# Substitutions in a minibinder against a YaeQ family protein

The target was a YaeQ family protein from an unclassified Marinobacterium, possibly a single domain of it.

Target sequence: MAQNSTIFKVFLQIADMDRHYYADHNLTLARHPSETDERMMMRLLGFVINADERLEFTRGLCVEDEPDLWKKSYSDEIELWVDVGLPGEKQIKRAASRAQQAQIIAYGSDQAFDPWWKGVKAVVTKQSNVQLLRVNPEQSEALADLAQRGTQLSVNIQDGQLWFSSESGEVTIELEKIFPAQ

Starting binder sequence: MRRRSPEELLRRFRENFERFMRRALRDAEEQPNPRVKAAIYAAMRRSGRQLQRYERRLEEIFQ

Every structure and every effect on binding described here was predicted by computation, and none was measured.

Step 1. R46T and Q50L were made together in the binder's second helix, where R46 lay against target Q13 and S154, and Q50 against target W163 and S165. The result was a predicted loss, and the starting sequence remained the working design. The variant could not be placed on the target with confidence, so its contacts were unknown. Threonine is short and a poor helix former, and leucine cannot hydrogen-bond through its side chain, so either might have suited this largely polar patch badly.

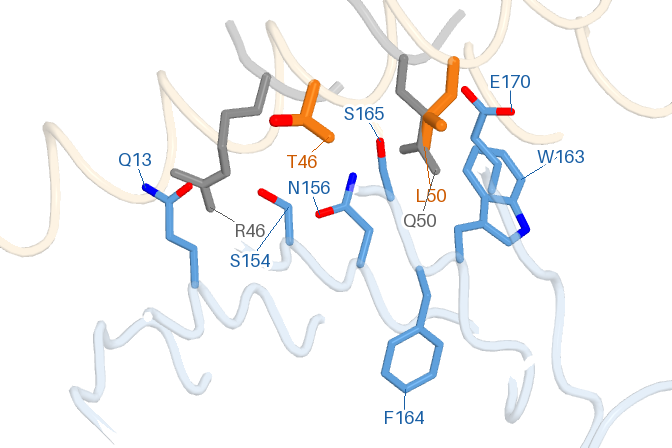
R46T and Q50L near target Q13, S154, W163 and S165, with old side chains in gray, new ones in orange and target residues in blue. In every panel, a dashed line is a polar contact in that particular model; the text counts only contacts that most of the models share.

Step 2. N16Y changed a residue in the first helix whose only contact was a backbone hydrogen bond to target Q158. It gave a predicted gain and entered the working design. The tyrosine kept that bond, hydrogen-bonded to the target backbone at N156, Q158 and Q161, and packed against Q158, Q161 and W163. Binder Y54 also came to rest on target E170. Tyrosine probably suited these target strands because its ring could cover surface beyond the reach of asparagine while its hydroxyl could still find polar partners.

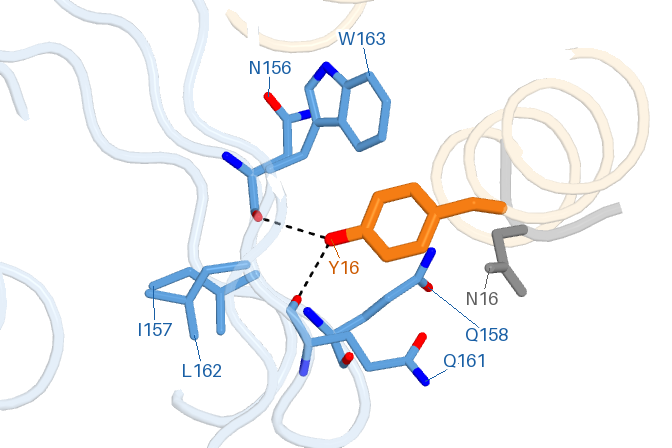
N16Y beside target N156, Q158, Q161 and W163.

Step 3. I40Y and R57Y put tyrosines into the second helix, replacing an isoleucine that leaned on target Y22 and an arginine that formed a salt bridge with target E170. The predicted loss was large, and both were discarded. No reliable model of the complex emerged. A ring may have been too bulky at position 40, and a neutral residue at 57 could not keep the charge pair, but the shares of the two could not be separated.

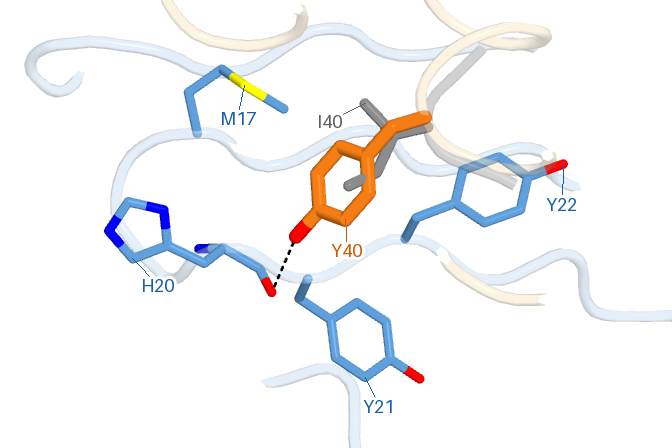
I40Y near target M17, H20 and Y22.

Step 4. F17E exchanged a phenylalanine in the first helix, which had no consistent contact with the target, for glutamate. Predicted binding was essentially unchanged, and the working design kept F17. The glutamate only grazed target W163. For so drastic a change in chemistry to pass unnoticed, the position presumably contributed little to this interface.

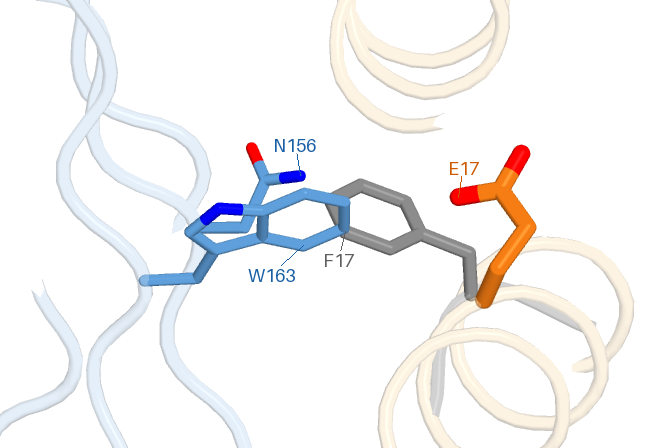
F17E near target N156 and W163.

Step 5. R19G and R23L removed two arginines from the first helix, both salt-bridged to target D159. R19 also lay along target Q158, while R23 hydrogen-bonded to Q158 and packed against target M17. The pair brought a predicted loss and was dropped. L23 still reached M17 and binder Y16 picked up target N156, but G19 scarcely met Q158, and the links to D159 were gone. Leaving this acidic loop without a positive partner was a likely cost, and glycine may also have loosened the helix.

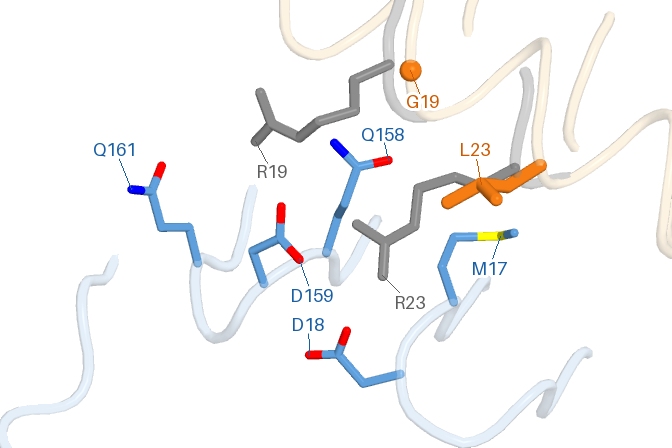
R19G and R23L facing target M17, D18, Q158 and D159.

Step 6. Y16A cut back the tyrosine that bonded to the target backbone and rested on Q158, Q161 and W163. A predicted loss followed, so Y16 stayed. Alanine preserved only the backbone hydrogen bond to Q158, just as the original asparagine had. With both smaller residues faring worse than tyrosine, the advantage seemed to lie in the ring and its hydroxyl.

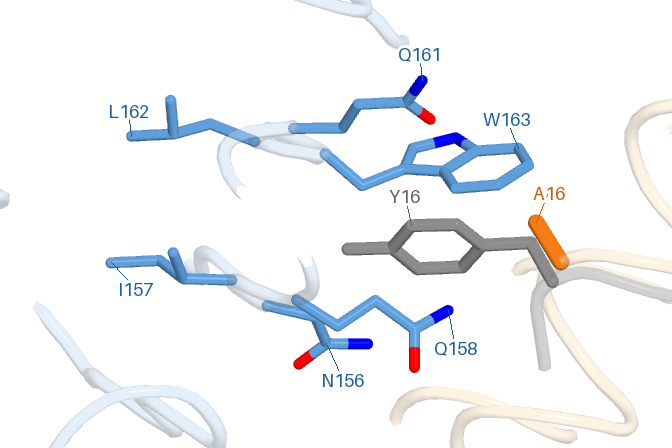
Y16A beside target N156, Q158, Q161 and W163.

Step 7. R19L and A24I made the first helix more hydrophobic. R19 had contacted target Q158 and D159, and A24 had sat against target M17. There was no clear predicted gain or loss, and neither substitution was kept. L19 held on to Q158 without the salt bridge, and I24 reached target Y22 as well as M17. Elsewhere, binder R46 paired with target D24 and binder R53 lost a hydrogen bond to target S165. The charge at 19 may have been dispensable while R23 remained, or the added contacts may have offset its removal.

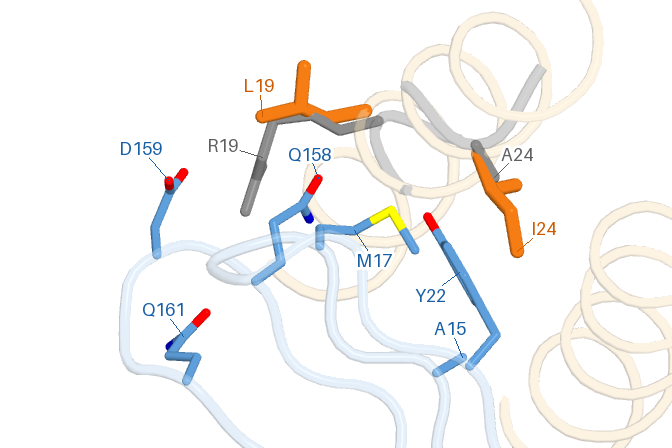
R19L and A24I near target M17, Y22, Q158 and D159.

Step 8. V36Q replaced a valine early in the second helix that made no lasting contact with the target. This came out as a predicted gain, and Q36 joined Y16 in the working design. The glutamine did not engage the target either, so the contacts did not explain the result. One possibility was a steadier helix, since glutamine favors that conformation more than the beta-branched valine does.

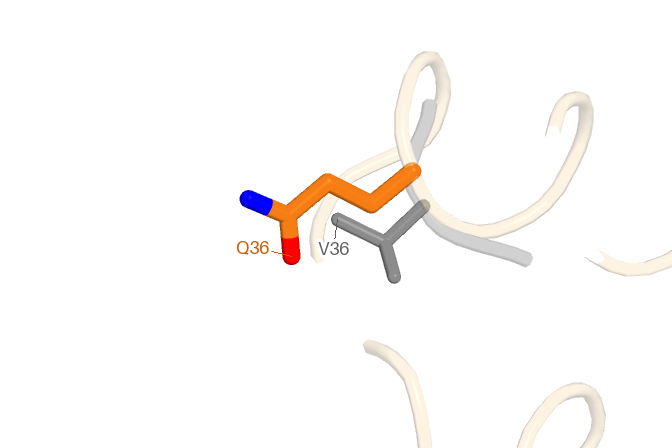
V36Q, with no target residue close enough to be drawn.

Step 9. R19E and D27A both altered charges on the first helix. R19 had lain on target Q158 and paired with D159, while D27 had hydrogen-bonded to and packed against target H20 and Y22. Together they produced a predicted loss and were set aside. E19 still touched Q158, but A27 merely brushed Y22. Binder R23 gained a salt bridge to target D18 and gave up its hydrogen bond to Q158. Removing the carboxylate that served H20 and Y22 could have been responsible, as could placing a new one near the acidic D159.

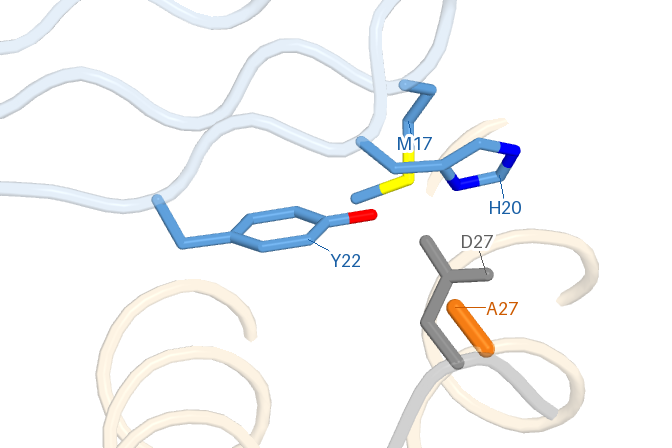
D27A opposite target M17, H20 and Y22.

Step 10. I40W, on its own, enlarged the side chain that packed against target Y22. It caused a large predicted loss, and the isoleucine was retained. Tryptophan still touched Y22, but binder D27 no longer packed against H20 or Y22. The indole probably crowded this corner and disturbed the neighboring fit. That reading also agreed with step 3, where the variant carrying tyrosine here had fared badly.

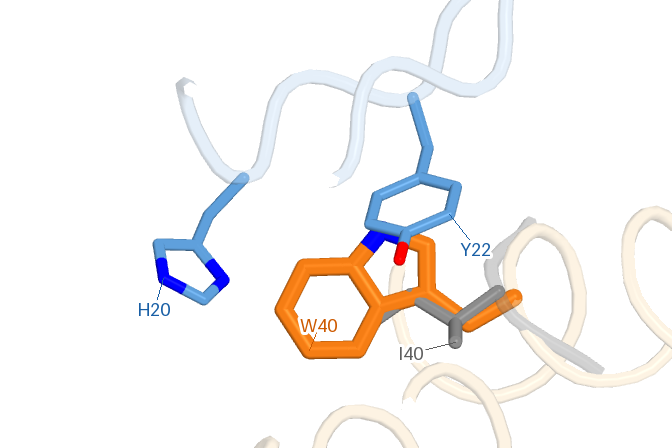
I40W next to target H20 and Y22.

Step 11. F17E was tried again, now with Q50N. In the current working design, F17 packed against target N156 and W163, while Q50 hydrogen-bonded to target S154 and rested on S165. The combination yielded a predicted gain, and both substitutions were carried forward. E17 made only glancing contact with W163, and N50 kept the partners of the glutamine. Around them, binder Y16 gained packing on N156, binder R53 settled against target S166 and bonded to its backbone, and binder F20 lost touch with Q158. The shorter amide may have let the second helix sit more snugly. F17E alone had been neutral in step 4, but in an earlier design, so the gain could only be assigned to the pair.

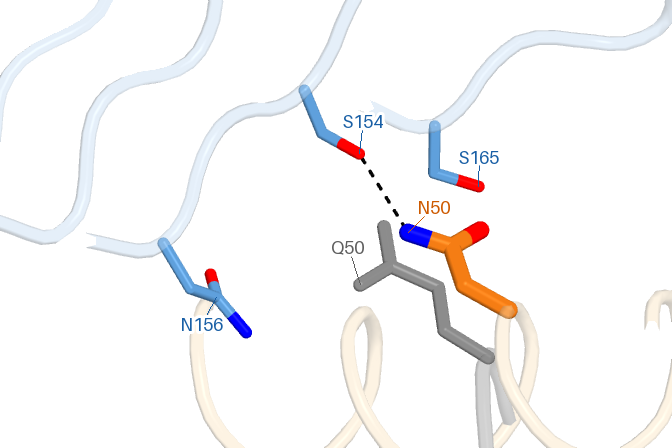
Q50N beside target S154, N156 and S165.

Step 12. F13R put arginine in place of the first-helix phenylalanine that lay against target W163. The outcome was a large predicted loss, leaving the working design as it stood. R13 still touched W163 and even formed a salt bridge with target E170, while binder Y16, E17 and F20 made new contacts at Q158 or N156. However, Y16 came off target Q161, binder A24 came off M17, and binder S47 lost its hydrogen bond to N156. The aromatic ring probably seated the helix on W163 in a way that a flexible, charged side chain could not, and the new salt bridge did not compensate.

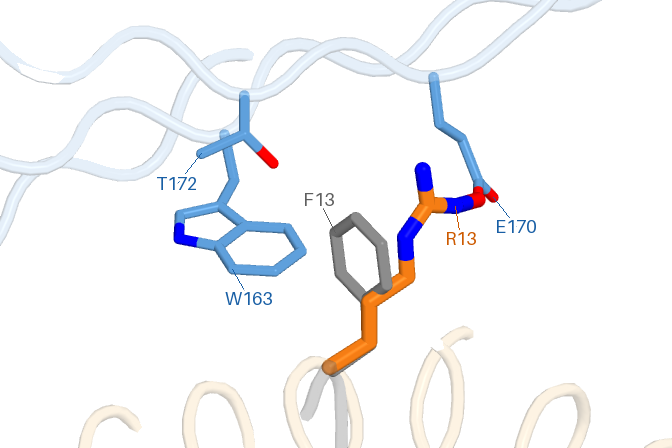
F13R near target W163, E170 and T172.

Step 13. F13R was combined with A28L, so the phenylalanine on target W163 changed along with a first-helix alanine that had no regular target contact. This too was a large predicted loss, and neither was adopted. L28 stayed clear of the target, and R13 again contacted W163 and E170. Much the same rearrangement followed: A24 left M17 and S47 lost N156, and this time binder N50 also lost its bond to S154. Since F13R alone had done similar damage, it was the likely cause.

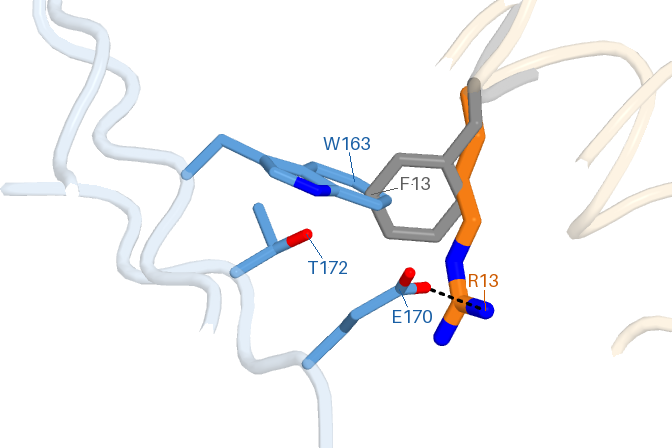
F13R, from the variant also carrying A28L, near target W163, E170 and T172.

Step 14. N33D placed a negative charge in the loop between the helices, at a residue with no stable hold on the target. The predicted effect was negligible, and N33 was left in place. The aspartate found no target partner either, as might be expected of a similarly shaped residue away from the interface. Binder R53 stopped packing against target E167, apparently at little cost.

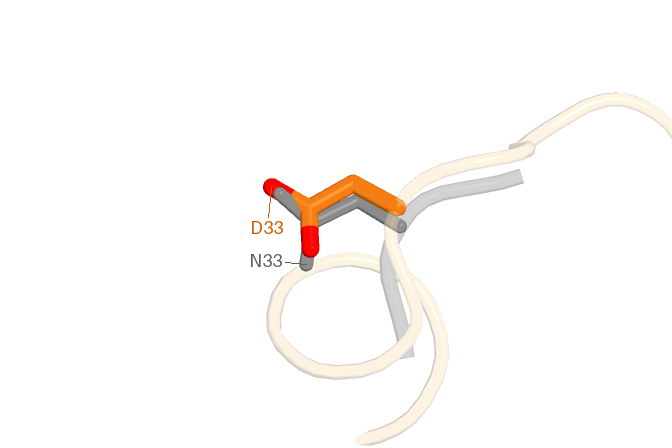
N33D, with no target residue within drawing range.

Step 15. A43G removed the methyl group with which this second-helix position touched target Y22. That small deletion led to a predicted loss, so the alanine stayed. Glycine had no persistent contact with the target, and R53 again lost E167. Because the latter change had seemed harmless in step 14, the missing packing on Y22 and the tendency of glycine to weaken helices were the likelier reasons.

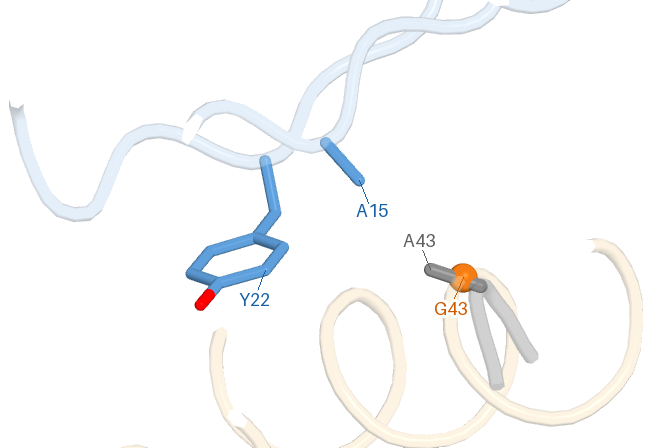
A43G near target A15 and Y22.

Step 16. S5T added a methyl group to a serine just ahead of the first helix, which did not regularly meet the target. It made no appreciable difference to predicted binding and was not taken up. Threonine likewise stayed off the target, and either residue could plausibly cap the start of the helix.

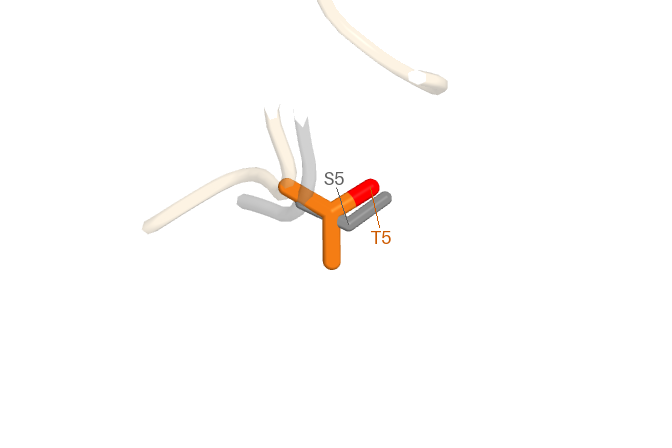
S5T, with no target residue near enough to be shown.

The best design overall was the one from step 11, carrying N16Y, F17E, V36Q and Q50N. It showed a large predicted gain over the start, with a confidently modelled interface.

Final binder sequence: MRRRSPEELLRRFREYEERFMRRALRDAEEQPNPRQKAAIYAAMRRSGRNLQRYERRLEEIFQ

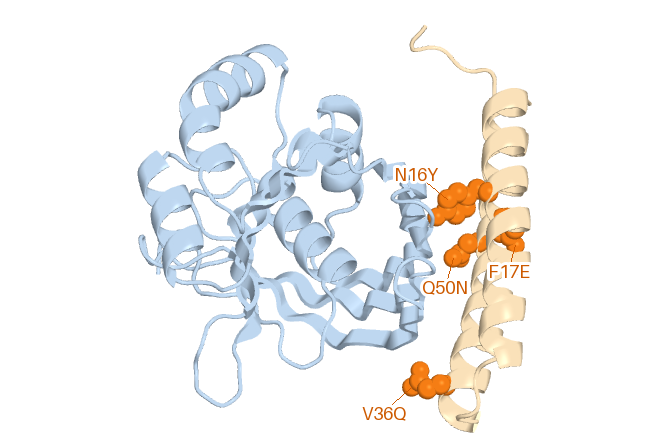
The final complex, with the target in pale blue, the binder in pale orange and the side chains that differ from the start as orange spheres.

Against this target, the predictions favored aromatic residues on the strands around W163: phenylalanine at binder position 13, and tyrosine at 16, where it could both pack and bond to the backbone. Binder F20, on target A15, M17 and N156, and L51, on W163, added hydrophobic contact but were never varied. Near target Y22, the predictions preferred modest nonpolar side chains, isoleucine at 40 and alanine at 43.

The favored polar contacts were binder R23 at the acidic D18 and D159, D27 at H20 and Y22, R46 at Q13 and S154, an amide at 50 against S154 and S165, and R57 at E170, although each was tested only in a paired substitution. Position 19 tolerated leucine alongside A24I, and glutamine was preferred to valine at 36 without any direct contact. The predictions argued against arginine at 13, small residues at 16, bulky rings at 40, glycine at 43, and stripping away the charged partners of the target's acidic loop.